# Designing a nanobody against a Nostocales glyoxalase-family protein

The nanobody covers a mostly helical surface of its target, a glyoxalase/bleomycin resistance protein/dioxygenase from Nostocales, where charged side chains flank a hydrophobic patch. All structures and outcomes here are computed, not measured.

Target: MALKAVHHIQATYSLEVEDAMLSFYSRILGLTEIPRPDAVKNDSGAWYQVGNIELHVSREKNANNQLSRRHFCFQVDDLNTFENHLKEYGVEIIPDQRPLPGCVRFFIRDPGGNRIEIAEFVKSLCSN

Starting binder: QVQLVESGGGLVQAGGSLRLSCAASGFTIDVNPMAWFRRAPGKEREFVAAIGWTGRTTYYTDSVKGRFTISRDHAKNTVSLQMNSLRPEDTAVYYCARTDGLILRTEPEEYAYWGQGTRVTVSA

Computed backbone of the complex, before any changes:
Amino acid sequence: MALKAVHHIQATYSLEVEDAMLSFYSRILGLTEIPRPDAVKNDSGAWYQVGNIELHVSREKNANNQLSRRHFCFQVDDLNTFENHLKEYGVEIIPDQRPLPGCVRFFIRDPGGNRIEIAEFVKSLCSN
Amino acid sequence: QVQLVESGGGLVQAGGSLRLSCAASGFTIDVNPMAWFRRAPGKEREFVAAIGWTGRTTYYTDSVKGRFTISRDHAKNTVSLQMNSLRPEDTAVYYCARTDGLILRTEPEEYAYWGQGTRVTVSA
């Protein structure tokens, strides 16, 4: 008996930034919204497909994310191109202060204050 | 280079209706809240209505609630203000505005982009 995978992750927000959250994930990050079950389809927020998992964007009363280091990491194929896209839409880029082998990355925050890592994983381990 | 161009202003009798339109251009994708402000003669600009990207989040100043309806059309890159039951005190130049960020705002200082305005005159 074992855990098999991450099925979904959740990003929360306070009501006042709901429209901004949906704009951010749908348009700026370009994620595909997916239908929700009938039991929750009339709730605020939205669900998105990210590769093989779902991202649930959900209202939380008095959400407090801005000071937390909790984050998700989204993988991209071309970090520089994605960074330029984000800058075009005014998203502040938080530089990586702790470089890790095999990846280049930066951080951002969504309108709900959730910390997000954006990373490109490089195949330096395959070099001779 | 966001450009906002208002249209639909004019002279109307009290109790009448007008529909203002704002055409927006110069952005790659539409992600920002939009708003209408107005300036009556001799007064500062005041907030009228705002709409979020989803089209579901709207705010109205109290004096226009129930009479004015803000809407947006992403396919046409327009925002509209349907003004019903117009009163002489609604006489003003109406301005379309867009924020630079994603958060819906009601203060004019928070808006980065403005149209030239369209005049609405409501006669008694």
């Amino acid at each position: 008996m074992a855990l098999k995978a991450v099925h979904h992750i959740q990003a929360t927000y306070s009501l006042e930034v709901e429209d901004a959250m949906l704009s951010f994930y749908s348009r700026i990050l370009g994620l595909t919204e997916i239908p929700r079950p009938d039991a929750v389809k009339n709730d605020s927020g939205a669900w998105y497909q990210v590769g093989n998992i779902e991202l649930h964007v959900s209202r939380e009363k008095n959400a407090n994310n801005q000071l937390s280091r909790r984050h998700f990491c989204f993988q991209v194929d071309d970090l520089n191109t994605f960074e330029n896209h984000l800058k075009e839409y005014g998203v502040e880029i938080i530089p990586d202060q702790r470089p890790l082998p095999g990846c280049v990355r930066f951080f951002i925050r969504d309108p709900g204050g959730n910390r997000i890592e954006i990373a490109e994983f490089v195949k330096s381990l395959c070099s001779n | 280079q966001v450009q906002l161009v208002e249209s639909g202003g004019g002279l109307v009798q009290a109790g009448g209706s007008l529909r203002l339109s704002c055409a927006a251009s110069g952005f790659t994708i539409d992600v920002n809240p939009m708003a209408w402000f107005r300036r009556a003669p001799g007064k500062e600009r005041e907030f009228v209505a705002a709409i979020g990207w989803t089209g579901r989040t709207t705010y109205y100043t109290d004096s226009v609630k129930g009479r004015f309806t803000i809407s947006r059309d992403h396919a046409k890159n327009t925002v509209s203000l349907q003004m019903n039951s117009l009163r002489p005190e609604d006489t003003a130049v109406y301005y379309c505005a867009r924020t630079d960020g994603l958060i819906l705002r009601t203060e004019p200082e928070e808006y980065a982009y403005w149209g030239q305005g369209t005049r609405v005159t409501v006669s008694a």

Numbering runs sequentially along each chain, without an antibody scheme. Of the binder's three loops, CDR1 lies by target R27 and Y89, CDR2 by D19 and L22, and CDR3 by V17, A20, F24 and I28. Each trial is compared with the current lead, initially the starting design.

## Trial 1

What do binder mutations T28R and R56I do?

Prediction: The variant ranks far lower. In CDR1, T28 hydrogen-bonds to target E88 and touches Y89, while CDR2's R56 has no steady contact. The mutant cannot be placed reliably, so the cause is unclear.

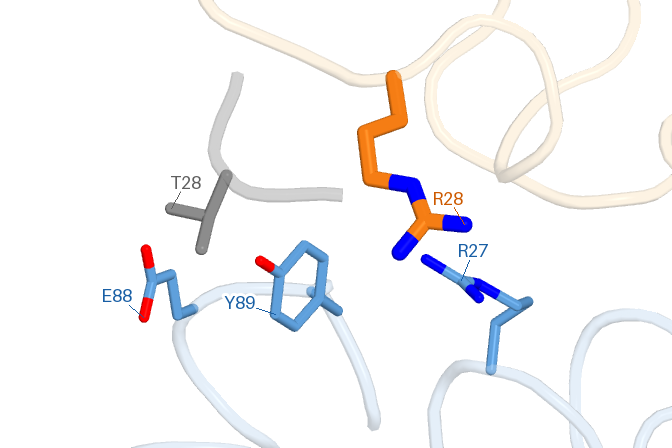
T28R overlaid on the earlier pose near target R27, E88 and Y89, with the old side chain gray, the new orange and target residues blue. Each close-up shows one of several predicted models, with close polar atoms joined by dashes; some don't hold up in repeat predictions, and the text doesn't count them.

## Trial 2

How does the binder fare with V31E and L102V?

Prediction: It ranks far lower, with no dependable pose. V31 (CDR1) rests against target R27 and I28, and L102 (CDR3) against A20, F24 and I28. Adding charge or shortening a side chain could each spoil this largely hydrophobic fit.

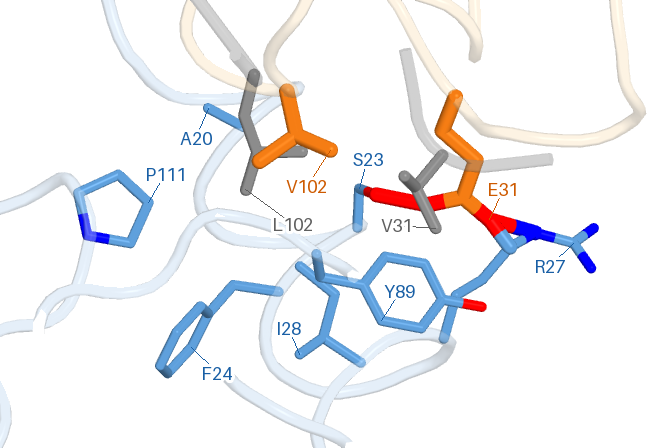
V31E and L102V near target A20, F24, R27 and I28.

## Trial 3

What follows from W53H and T57K in CDR2?

Prediction: The pair ranks far lower. Binder W53 spans target L22, S23, S26 and R27, and T57 meets target D19. The new arrangement is uncertain, but histidine offers less surface and lysine needs more room.

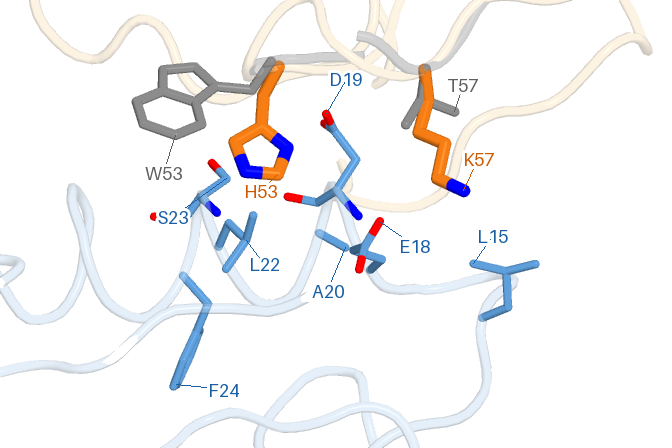
W53H and T57K overlaid on the earlier pose near target D19, L22 and S23.

## Trial 4

What is the effect of G52F in CDR2?

Prediction: This design ranks far lower and lacks a convincing pose. The glycine only grazes target D19, and its position may have no space for a ring.

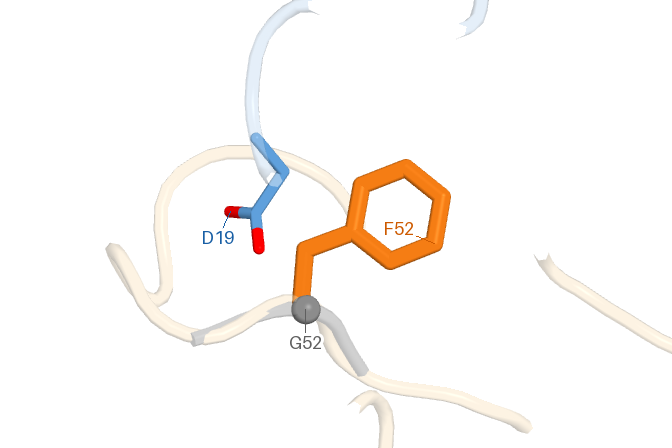
G52F overlaid on the earlier pose beside target D19.

## Trial 5

How do L102Y and I103M in CDR3 perform?

Prediction: Together they rank far lower, leaving the pose unresolved. Binder L102 covers the hydrophobic patch, and I103 touches target V17. Tyrosine may be too bulky, though the flexible methionine could also contribute.

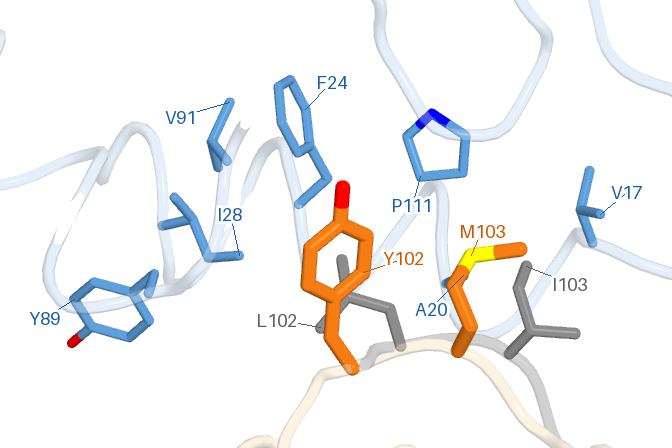
L102Y and I103M near target V17, A20, F24 and I28.

## Trial 6

Where does I29T in CDR1 leave the design?

Prediction: It ranks about the same and is not kept. Isoleucine contacts target R27 and Y89, with a backbone hydrogen bond to Y89; threonine simply touches E88 and Y89. Binder T28 loses its contacts and V31 its hydrogen bond, while D30 gains a salt bridge to target R27, plausibly an even trade.

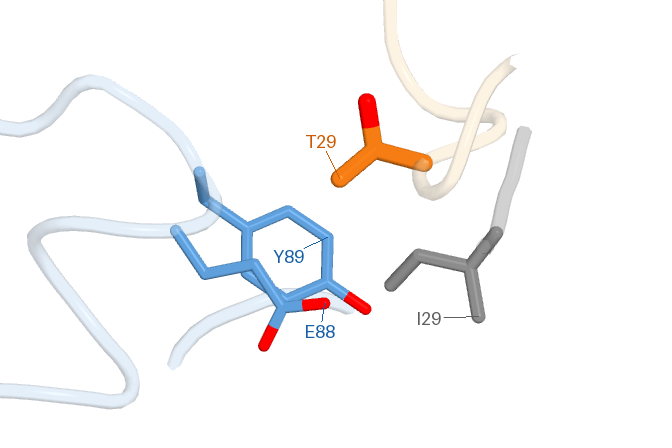
I29T near target E88 and Y89, with the old binder overlaid on the new pose.

## Trial 7

What happens with L102Q and I103V in CDR3?

Prediction: The design ranks lower. Glutamine still touches target I28 and hydrogen-bonds to the Y89 backbone, but gives up A20 and F24. Valine leaves target V17 and only brushes A20, and binder T28 loses its contacts. The new bond probably cannot repay the lost hydrophobic coverage.

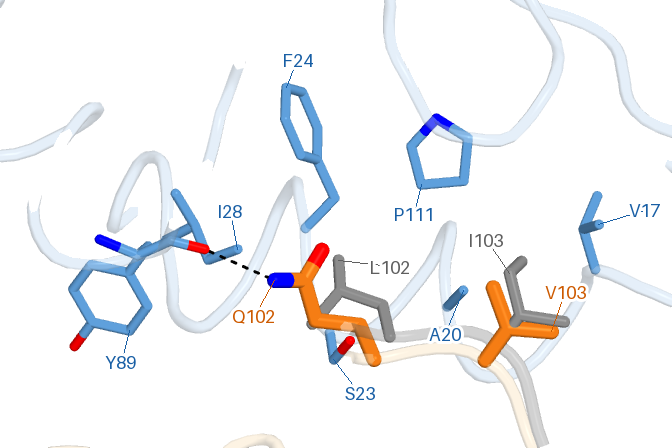
L102Q and I103V near target V17, A20, F24, I28 and Y89.

## Trial 8

How does W53D in CDR2 compare with the current lead?

Prediction: It ranks far lower, and no trustworthy pose emerges. A small, charged aspartate presumably cannot replace the broad ring lying across target L22, S23, S26 and R27.

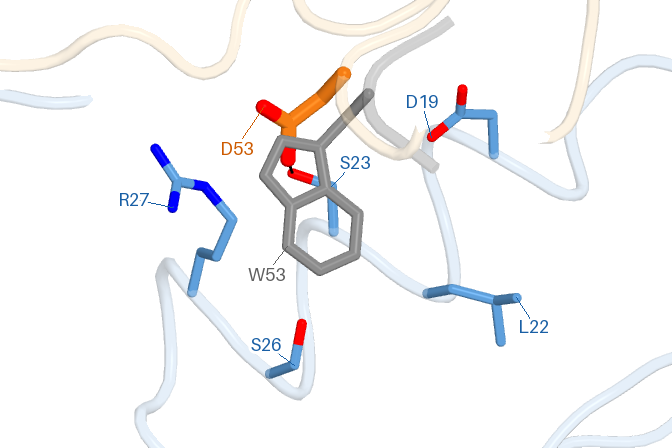
W53D near target D19, L22, S23, S26 and R27.

## Trial 9

What comes of G52M and G55L in CDR2?

Prediction: The result ranks far lower. Both glycines skim target D19, and the mutant's placement is uncertain. Crowding at binder position 52 would agree with G52F, although G55L's share is unknown.

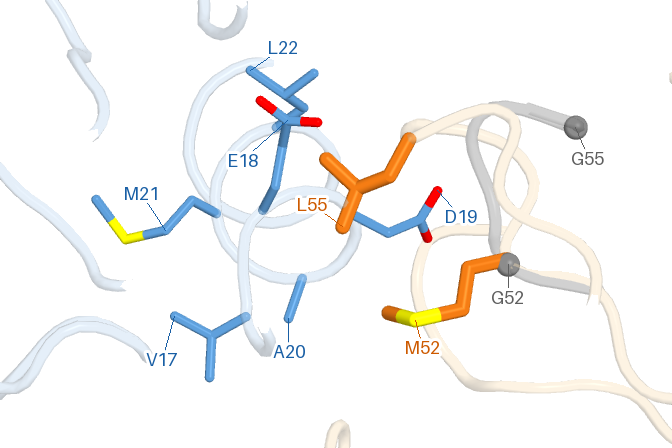
G52M and G55L overlaid on the earlier pose near target D19, A20 and L22.

## Trial 10

What does P108E in CDR3 do?

Prediction: The ranking is essentially unchanged, and the current lead stays. Neither proline nor glutamate makes steady contact with the target.

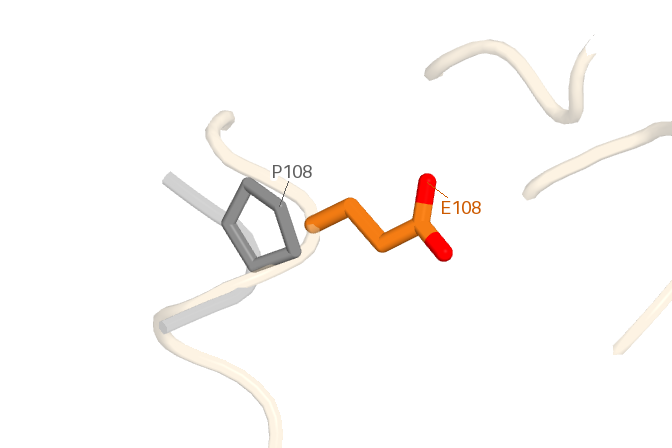
P108E, with no target residue close enough to draw.

## Trial 11

How does the binder respond to R56S and L102Y?

Prediction: It ranks far lower and cannot be positioned with confidence. Binder R56 has no lasting contact, whereas L102 meets target A20, F24 and I28. Both tyrosine variants fare poorly, suggesting a size mismatch, but neither isolates it.

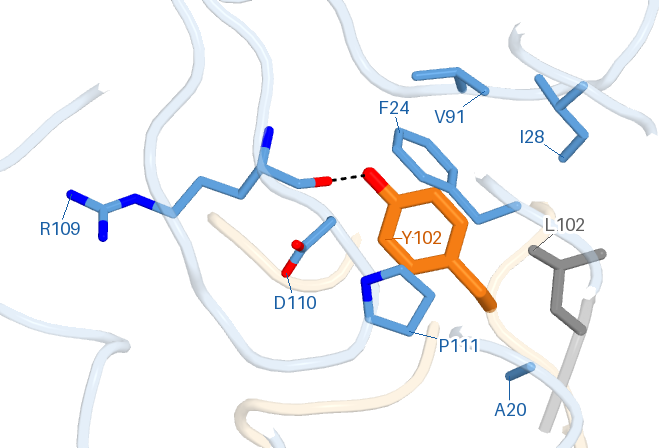
L102Y near target A20, F24 and I28.

## Trial 12

What if binder mutations I29T and P108E are combined?

Prediction: The combination ranks higher and becomes the current lead. T29 touches target Y89 without isoleucine's R27 contact or backbone bond, and binder E108 stays off the interface. Binder D30 again pairs with target R27 as binder T28 disengages. Each mutation alone is neutral, and the contacts do not explain their joint benefit.

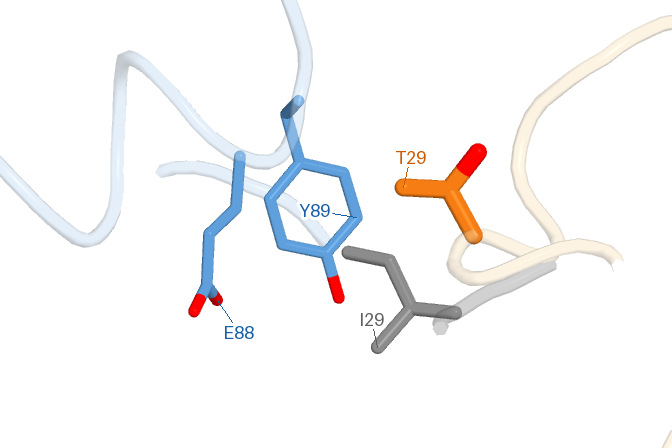
I29T beside target E88 and Y89, with the old binder superimposed on the new pose.

## Trial 13

How do G55Q in CDR2 and E110S in CDR3 fare?

Prediction: They rank higher, and both join the current lead. Neither position has a steady contact beforehand. Afterwards Q55 brushes target D19, binder S110 remains uninvolved, and binder D30 settles against target R27. These small shifts do not reveal which mutation helps.

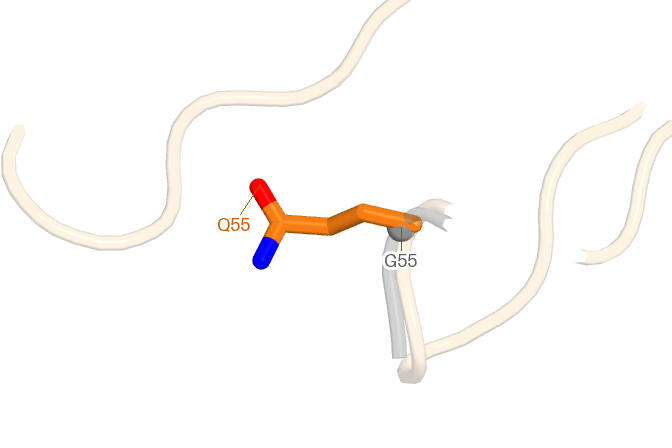
G55Q, with no target residue near enough to show.

## Trial 14

What is the outcome of T54K in CDR2?

Prediction: The mutant ranks far lower. Threonine nestles against target D19 and L22, hydrogen-bonding to D19 through both backbone and side chain. Lysine retains only the backbone bond and the L22 contact, forming no salt bridge. A well-placed hydroxyl appears to matter more here than opposite charge.

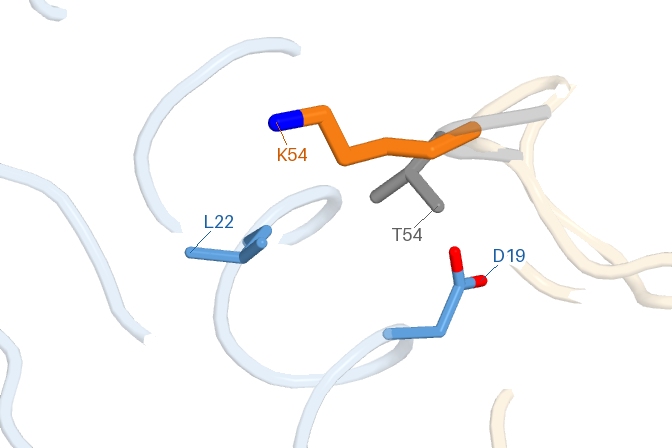
T54K beside target D19 and L22.

## Trial 15

Where does L104I in CDR3 place the design?

Prediction: It ranks higher and is carried forward. Leucine has no steady contact, but isoleucine rests against target D19. Binder T57 gains a hydrogen bond to that aspartate, and L102 regains contact with target F24. Branching nearer the backbone may seat the loops more snugly.

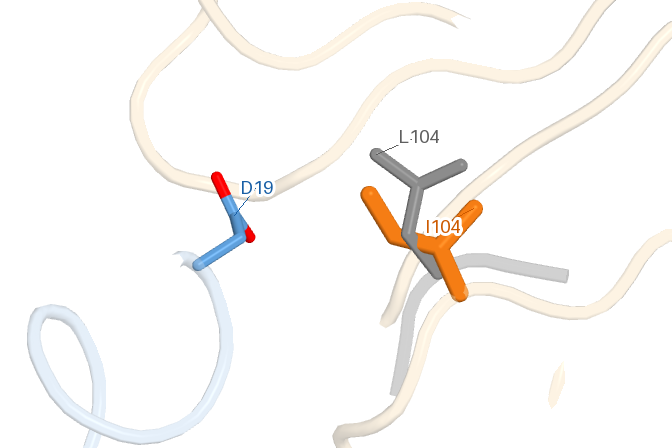
L104I beside target D19.

## Trial 16

What do binder mutations W53D and I104H produce?

Prediction: This pair ranks far lower. Aspartate gains a hydrogen bond to target S23 and a salt bridge to R27, but loses tryptophan's contacts with L22 and S26. Histidine still touches target D19, while binder V31 leaves target S23 and I28. Given W53D's result alone, losing the ring is the likelier cause.

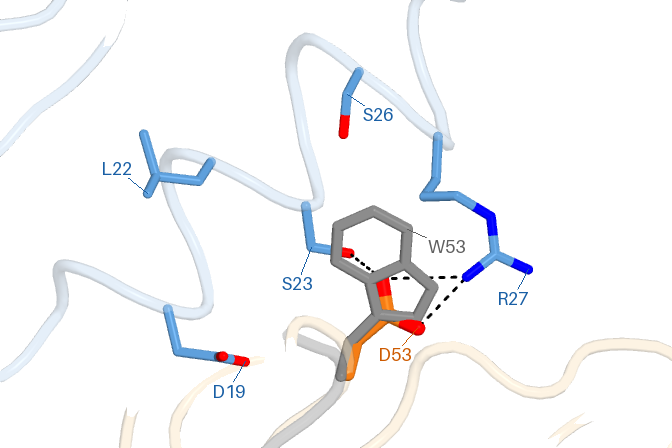
W53D among target D19, L22, S23, S26 and R27.

## What this target wants

The best design, from trial 15, carries I29T, G55Q, L104I, P108E and E110S. It ranks far higher than the start, and its interface is confidently predicted.

Final binder: QVQLVESGGGLVQAGGSLRLSCAASGFTTDVNPMAWFRRAPGKEREFVAAIGWTQRTTYYTDSVKGRFTISRDHAKNTVSLQMNSLRPEDTAVYYCARTDGLIIRTEEESYAYWGQGTRVTVSA

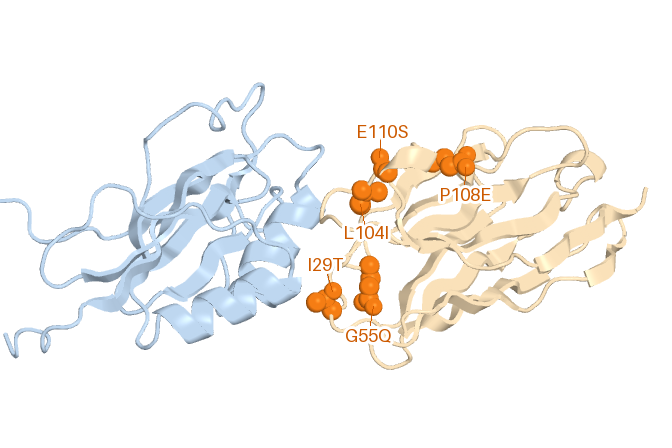
The final complex, with the target pale blue, the binder pale orange and side chains that differ from the start as orange spheres.

In CDR2, the predictions favor a broad aromatic residue at 53 across the target helix, and threonines at 54 and 57 hydrogen-bonding to target D19. In CDR3 they favor aliphatic side chains: L102 on target A20, F24 and I28, I103 on target V17, and I104 beside target D19. CDR1 completes the interface with T29 against target Y89, an acidic D30 paired with target R27, and a compact, hydrophobic V31.

The predictions disfavor bulk at binder position 52, aspartate at 53 and lysine at 54. Replacing binder V31 or L102 also looks risky, though that evidence comes only from paired mutations. On this surface, new polar bonds appear to be a poor exchange for hydrophobic coverage.